Client: What surface of the target, L-dopachrome isomerase from Flavonifractor, does this nanobody cover?

Consultant: A patch made mostly of loops, with contributions from helices and strands. All structures and outcomes here are computed, and none is an experimental measurement.

Client: These are the starting sequences, numbered sequentially rather than by an antibody scheme.

Target: MPCIVMYTNVEVPKEKAEELKKALVVSWEKLPGKSERWLMTTIRDNTTMFFGGKDTPAAFVNFKILGSLGRENCEILNEEFLTDVSQVLGIQKERIFVAHDECPSWGWVKN

Nanobody: QVQLQESGGGLVQAGGSLRVSCAASGRPVNNLNMAWFRQAPGKEREFLAAMLLPGEKEYGDSVRGRFTISRDYAKNSVDLQLDGLRPEDTAVYYCAATSQFYDEPKEEYFDYWGQGTQVTVSS

Co-folded model of the target and the binder:
Amino acid sequence: MPCIVMYTNVEVPKEKAEELKKALVVSWEKLPGKSERWLMTTIRDNTTMFFGGKDTPAAFVNFKILGSLGRENCEILNEEFLTDVSQVLGIQKERIFVAHDECPSWGWVKN
Amino acid sequence: QVQLQESGGGLVQAGGSLRVSCAASGRPVNNLNMAWFRQAPGKEREFLAAMLLPGEKEYGDSVRGRFTISRDYAKNSVDLQLDGLRPEDTAVYYCAATSQFYDEPKEEYFDYWGQGTQVTVSS
Repeated sequence: MPCIVMYTNVEVPKEKAEELKKALVVSWEKLPGKSERWLMTTIRDNTTMFFGGKDTPAAFVNFKILGSLGRENCEILNEEFLTDVSQVLGIQKERIFVAHDECPSWGWVKN
Repeated sequence: QVQLQESGGGLVQAGGSLRVSCAASGRPVNNLNMAWFRQAPGKEREFLAAMLLPGEKEYGDSVRGRFTISRDYAKNSVDLQLDGLRPEDTAVYYCAATSQFYDEPKEEYFDYWGQGTQVTVSS
């Protein structure tokens, strides 16, 4: 279950959130066999955020995945997600960070 | 790490039935996309069935209507019921698993493989 959790101190109106979601999906789908079908995207705007002692525009993307995508795929997504956030939200690339969280366990309904 | 162990293979007469089971260790089966493949001597590995999370089932064309995949949470296994067996069903049956979500159960998407169980169908 892939889940993109993005935090930013910038306000993200609904139209921008939809634009960002579309860009992130395109980037995700560059990986073979991946689609939006199983992708969750959540955007937390207007958060209190400091980087380098400053509260100027910044963002942090925590990408949660069950198991591992492997190093090469993580590096692809790091570059793609960082670029997507910068382009859509106008945040300087130097103030955007992407981290992968390889979850050993995931819960959902049993059928 | 996930380890897979197949069981339930054997010799059966044409028209008979077998149940093969794939027990997973290291991760619950509700955190795995699991599939069955088979390979006969001199042939390419063939997709049979998949149990995709959360509970979606897919079948290969050659076995649709004869084979049934199911999940057993108590045994932490994914089982394949083989009905209406024919001599051409003779093969080694392999279990495979991945934690990753893919749109289709392609062989190259599976990270973990069992050693296989032999199914032999006599005339």

Mutations are always in the nanobody, and each variant is compared with the reference, the best design so far. What does Leu53 to Met in CDR2 do?

Consultant: It ranks lower. Neither it nor the starting design has a dependable predicted placement on the target, so contacts cannot explain why.

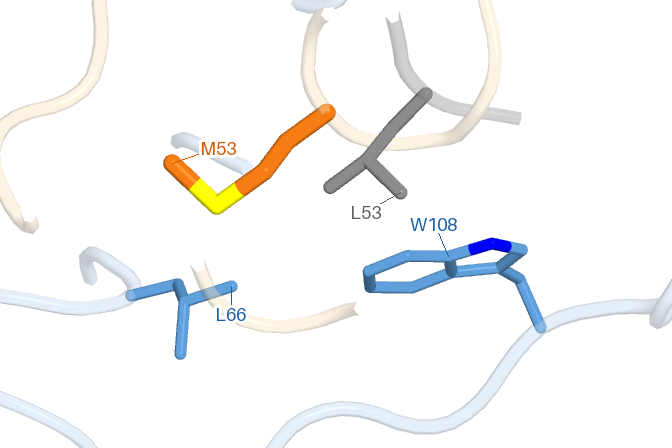
Leu53 to Met near target Leu66 and Trp108, with the old side chain gray, the new one orange and target residues blue. The close-ups each come from a single predicted structure, whose polar contacts are dashed; some don't hold up in repeat predictions, and the text doesn't count them.

Client: And Phe101 to Leu with Asp103 to His, in CDR3?

Consultant: This pair also ranks lower. It removes an aromatic ring and a negative charge, but the placement stays uncertain and neither loss can be singled out.

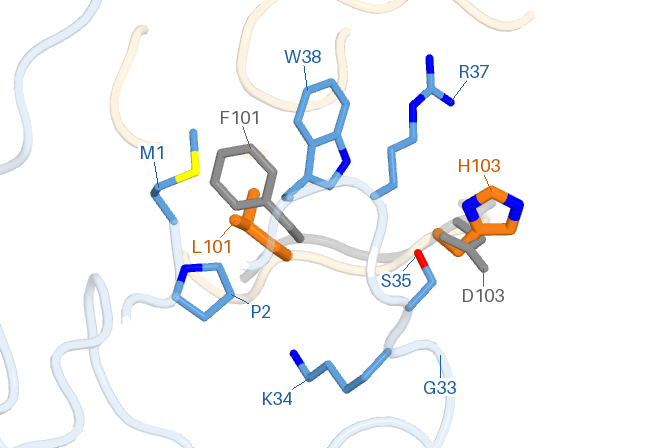
Phe101 to Leu and Asp103 to His, with target Met1, Pro2, Gly33 to Ser35, Arg37 and Trp38.

Client: What about Pro54 to Val in CDR2?

Consultant: That ranks higher and becomes the reference. A well-defined complex now emerges, with Val54 against the target's Trp38. Valine's compact hydrocarbon suits an aromatic face, and removing proline may also let the loop settle differently.

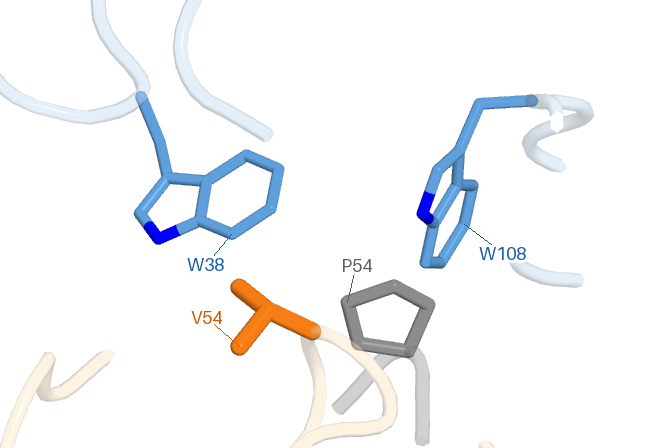
Pro54 to Val beside target Trp38 and Trp108, with the old binder superimposed on the new pose.

Client: Suppose Val54 goes to Phe, with Arg27 to Asn in CDR1.

Consultant: The variant ranks far lower, and its placement becomes unreliable. Arg27 only brushes the target's Gly67 and Glu102, whereas Val54 lies against Trp38. A ring may be too bulky there, though the two mutations are not separated.

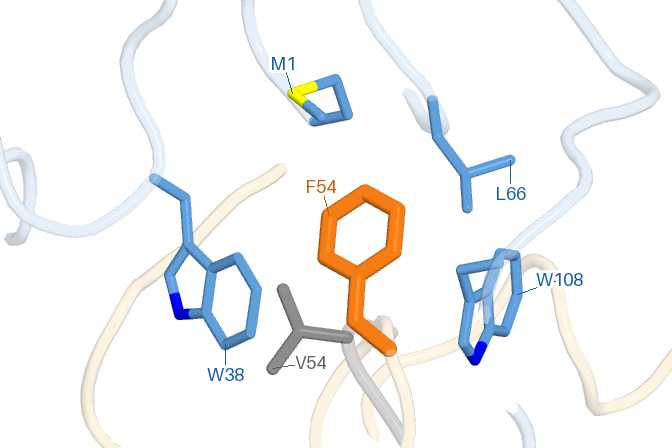
Val54 to Phe among target Met1, Trp38, Leu66 and Trp108.

Client: How do Ser99 to Asp and Asp103 to Glu fare in CDR3?

Consultant: They rank higher, and both carry forward. Asp99 keeps the backbone hydrogen bonds to the target's Ser68 but loses serine's side-chain bond. Glu103 preserves hydrogen bonds to target Gly33 and Ser35, and its longer chain also lies along Gly33, Lys34, Ser35 and Trp38. That added contact may help, but either mutation could be responsible.

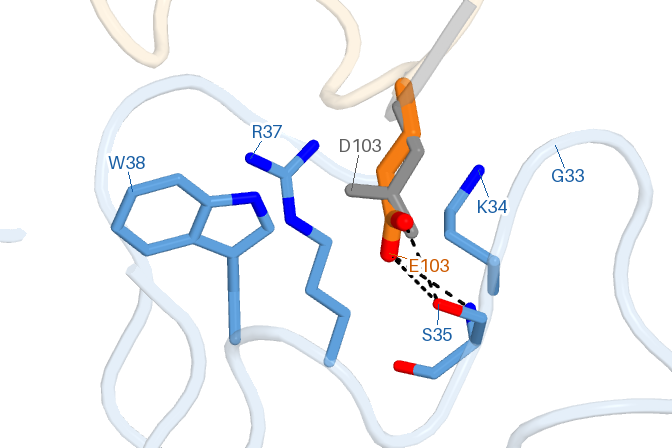
Asp103 to Glu with target Gly33, Lys34, Ser35, Arg37 and Trp38.

Client: What does Leu53 to Met do in this background?

Consultant: It ranks about the same, so Leu53 stays. Methionine extends leucine's contact with target Leu66 to Gly67, and the binder's Glu56 and Phe101 gain contact with Trp38. More contact does not automatically make a better design.

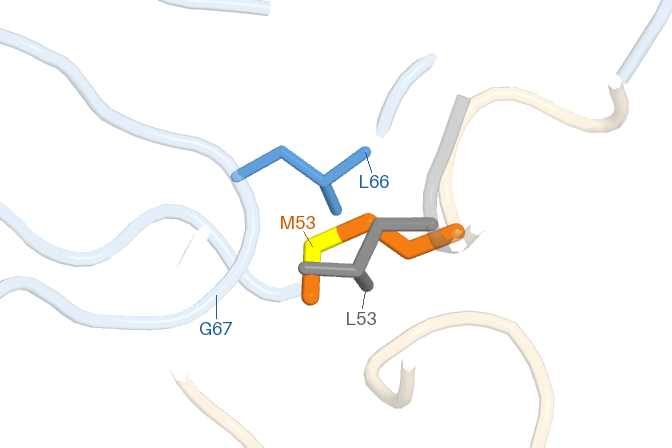
Leu53 to Met beside target Leu66 and Gly67.

Client: And Arg27 to Leu with Glu56 to Phe in CDR2?

Consultant: The ranking drops far lower, with no trustworthy pose left. Arg27 merely grazes the target's Glu102, but Glu56 forms a salt bridge with its Arg37. Phenylalanine cannot pair with that positive charge, which makes it the likelier culprit.

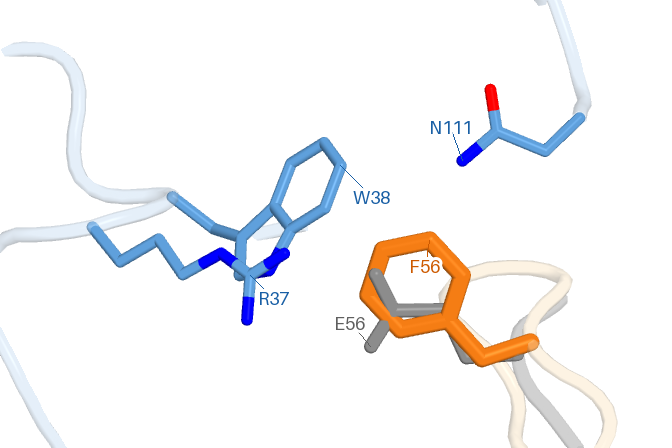
Glu56 to Phe near target Arg37, Trp38 and Asn111.

Client: What about Leu53 to Phe with Tyr109 to His in CDR3?

Consultant: Far lower as well, and the binding geometry is uncertain. In the reference, Leu53 rests on target Leu66 and Tyr109 on target Pro32. A rigid ring might crowd the first site, or the smaller, more polar histidine might serve the second poorly.

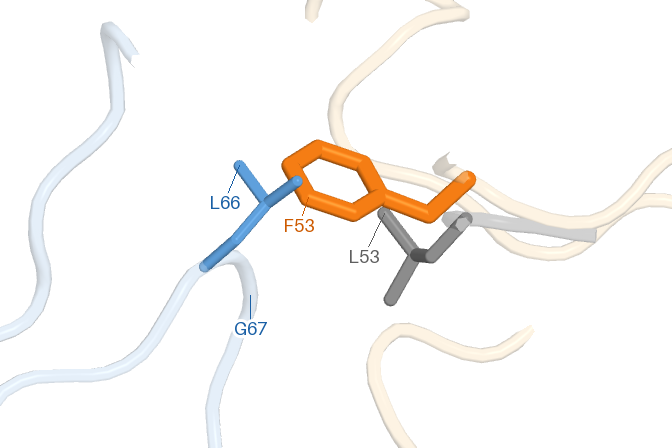
Leu53 to Phe near target Leu66 and Gly67, with the variant overlaid on the earlier design's pose.

Client: Take Asn30 to Ser, Leu53 to Met, Gln100 to Glu and Phe101 to Trp together.

Consultant: The combination ranks higher, and all four enter the reference. Glu100 keeps glutamine's contact with target Leu69, adding a salt bridge to Lys34 and a hydrogen bond to Asn73. Trp101 retains phenylalanine's contacts with target Pro2, Trp28, Lys34 and Ile65 and the backbone bonds to Lys34 and Ser68, while its larger ring also reaches Met1, Trp38 and Leu66.

Ser30 in CDR1 skims target Leu66 just as asparagine does, and Met53 again reaches Gly67. The new charge pair and fuller hydrophobic packing are plausible causes, though neither is isolated.

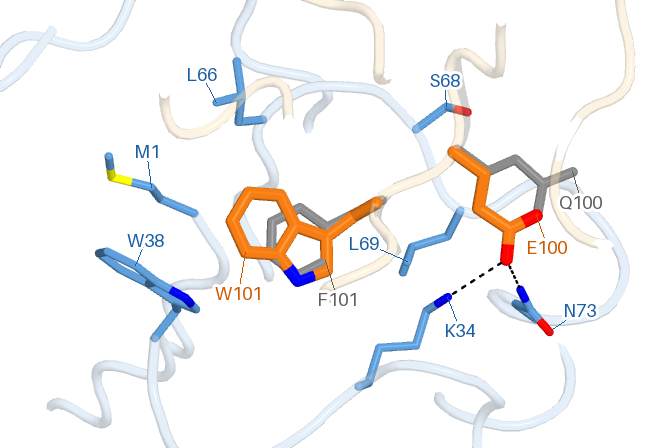
Phe101 to Trp and Gln100 to Glu with target Met1, Lys34, Trp38, Leu66, Ser68, Leu69 and Asn73.

Client: What happens with Arg27 to Lys and Asn33 to Ser in CDR1?

Consultant: The ranking holds level, and neither is kept. Lys27 gives up arginine's faint contact with target Gly67 and Glu102, while binder position 33 makes no lasting contact either way. Both seem peripheral.

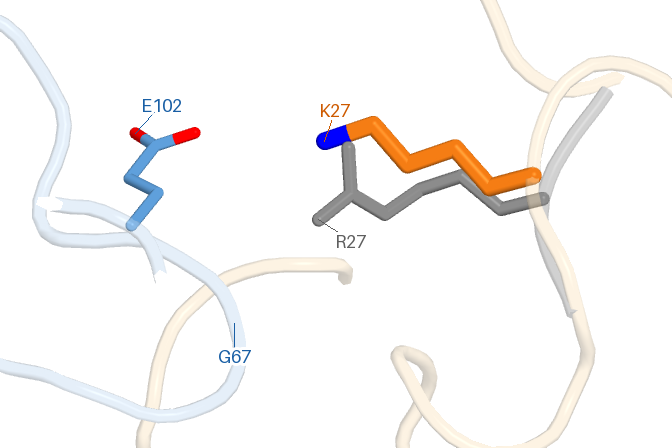
Arg27 to Lys near target Gly67 and Glu102.

Client: And Ser30 to Met, Asp99 to Ala, Tyr102 to Phe and Glu103 to Lys?

Consultant: That set ranks far lower and has no reliable placement. In the reference, Ser30 grazes target Leu66, Asp99 bonds to Ser68 through its backbone, and Tyr102 covers Pro32. I suspect Lys103 most, since it replaces an acid hydrogen-bonded to target Ser35 with a positive charge near Lys34. The other mutations could contribute too.

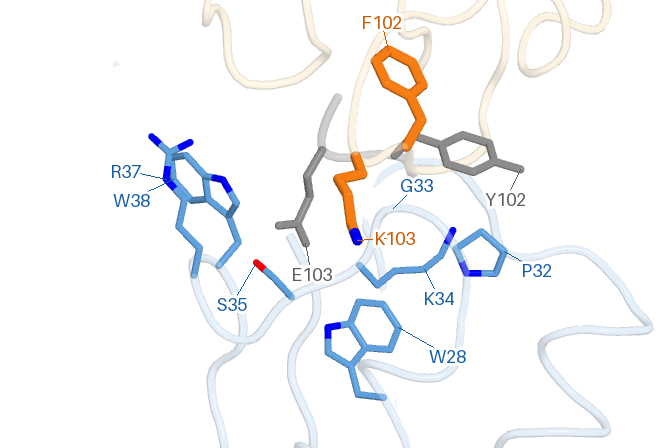
Glu103 to Lys and Tyr102 to Phe with target Trp28, Pro32 to Ser35, Arg37 and Trp38, the variant overlaid on the earlier design's pose.

Client: What about Glu56 to Trp alone?

Consultant: It ranks far lower. Tryptophan cannot make the salt bridge to target Arg37, and the pose becomes doubtful. This fits the Phe56 variant and suggests the site prefers an acid to an aromatic ring, although lost charge and added bulk may both matter.

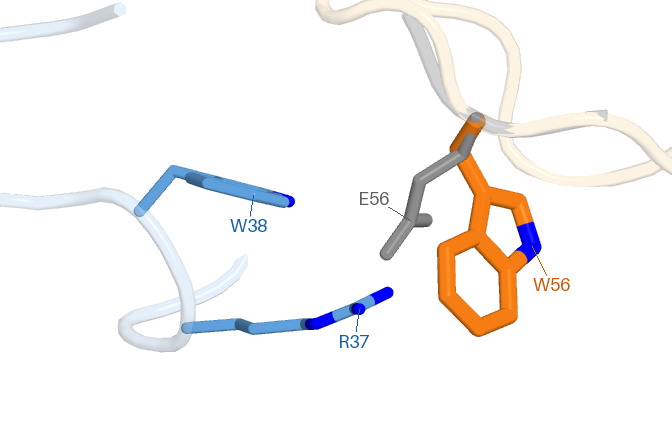
Glu56 to Trp beside target Arg37 and Trp38, with the variant overlaid on the earlier design's pose.

Client: And Tyr102 to Gly?

Consultant: The design ranks far lower. Tyrosine's ring lies on the target's Pro32, whereas glycine only skims Gly33 and Lys34. The binder's Asp99 also loses a backbone bond to Ser68, and Glu100 loses its links to Lys34 and Asn73. Flexible glycine probably loosens CDR3 as well as removing the ring.

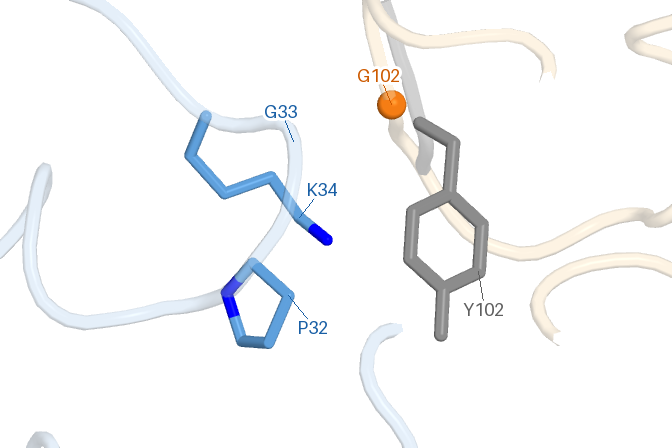
Tyr102 to Gly with target Pro32, Gly33 and Lys34.

Client: What if Glu103 goes back to Asp?

Consultant: The two rank about equally, and Glu103 stays. Aspartate keeps the hydrogen bonds to target Gly33 and Ser35 but no longer lies against Lys34 or Trp38. The binder's Tyr102 gains contact with Gly33, while Tyr109 leaves Pro32. Here, an acid that bonds to Ser35 seems to matter more than its length.

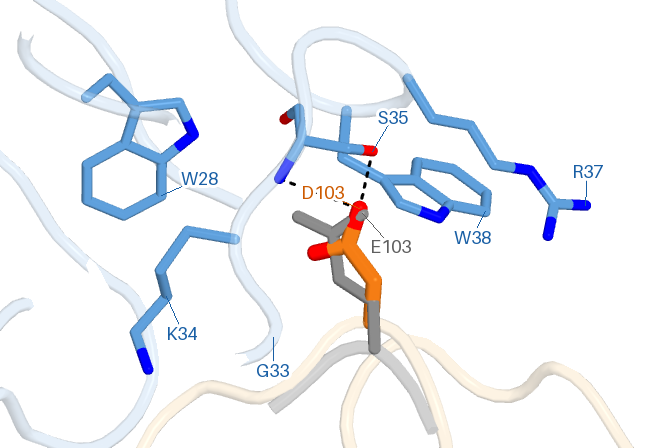
Glu103 to Asp among target Trp28, Gly33 to Ser35, Arg37 and Trp38.

Client: How about Arg27 to Lys with Glu104 to Met in CDR3?

Consultant: This ranks higher, and the reference takes both. Lys27 just grazes target Glu102, losing arginine's touch on Gly67. Met104 settles against target Gly33, which glutamate hardly reaches, and a flexible nonpolar chain can lie flat on such exposed backbone. Met104 is the likelier contributor, since the other variant with Lys27 shows no gain.

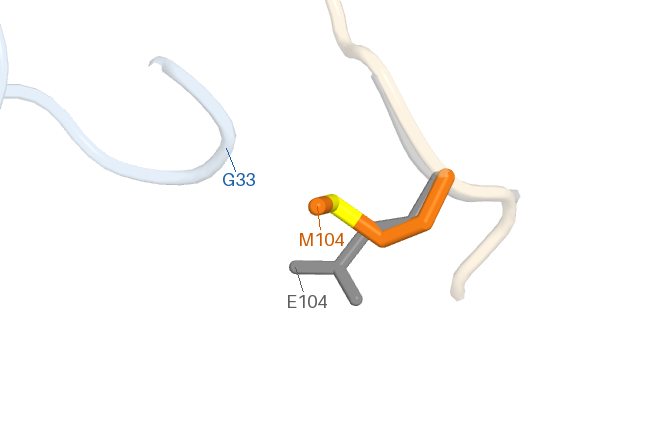
Glu104 to Met beside target Gly33.

Client: And Val54 to Leu with Trp101 to Gln?

Consultant: Together they rank far lower. Leu54 touches target Met1 and Trp38 just as valine does. Gln101 keeps the backbone bonds to Lys34 and Ser68 and adds a hydrogen bond to Leu66's backbone, but of tryptophan's packing partners only Ile65 remains. Losing that hydrophobic contact probably outweighs the new bond, though Leu54 may share the blame.

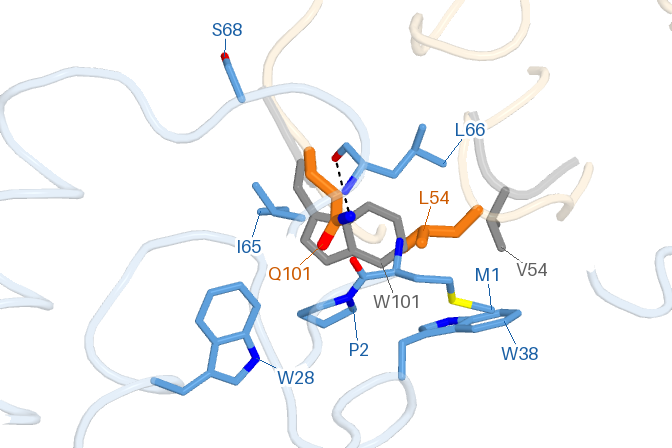
Trp101 to Gln and Val54 to Leu with target Met1, Pro2, Trp28, Trp38, Ile65, Leu66 and Ser68.

Client: What does Tyr109 to Arg do?

Consultant: It ranks far lower. Arginine presses on target Pro32, where tyrosine only brushes Pro32 and Gly33, and the binder's Tyr102 gains contact with Gly33. However, Glu103 loses its packing against Lys34, and Met104 its packing against Gly33. Tyr109 may help shape CDR3, but the contacts only partly explain so large a drop.

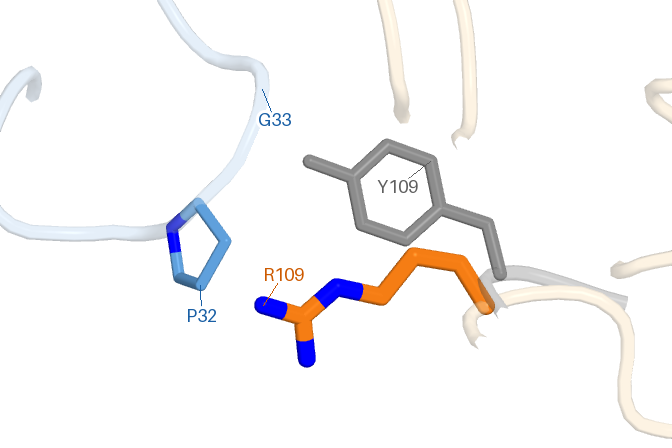
Tyr109 to Arg near target Pro32 and Gly33.

Client: Which design is best overall?

Consultant: The reference that includes Lys27 and Met104. It ranks far higher than the start, and its predicted interface is confident.

Its sequence: QVQLQESGGGLVQAGGSLRVSCAASGKPVSNLNMAWFRQAPGKEREFLAAMLMVGEKEYGDSVRGRFTISRDYAKNSVDLQLDGLRPEDTAVYYCAATDEWYEMPKEEYFDYWGQGTQVTVSS

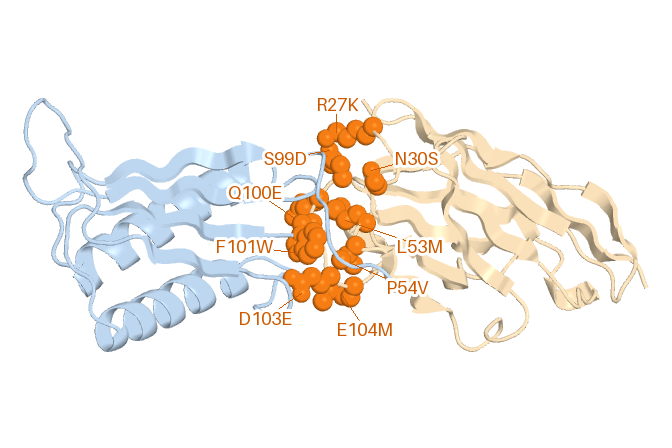
The final complex, with the target pale blue, the binder pale orange and side chains that differ from the start as orange spheres.

Client: So what does this target want from a binder?

Consultant: The predictions favor a large aromatic at binder position 101, filling the site around target Met1, Pro2, Trp28, Trp38, Ile65 and Leu66, with nearby CDR3 backbone bonding to Ser68. Around it they favor acids: Glu56 for target Arg37, Glu100 for Lys34, and Glu or Asp at 103 for Ser35.

They also favor compact Val54 against target Trp38, Leu or Met at 53 against Leu66, Tyr102 over Pro32, a retained Tyr109 and probably Met104 on Gly33. CDR1 lies at the edge, where Asn31 hydrogen-bonds to the backbone of target Pro104.

The clearest things to avoid are tryptophan at 56, glycine at 102 and arginine at 109. On the weaker evidence of combined mutations, the predictions also disfavor phenylalanine at 53, 54 or 56, a smaller or polar side chain at 101, and a positive charge at 103.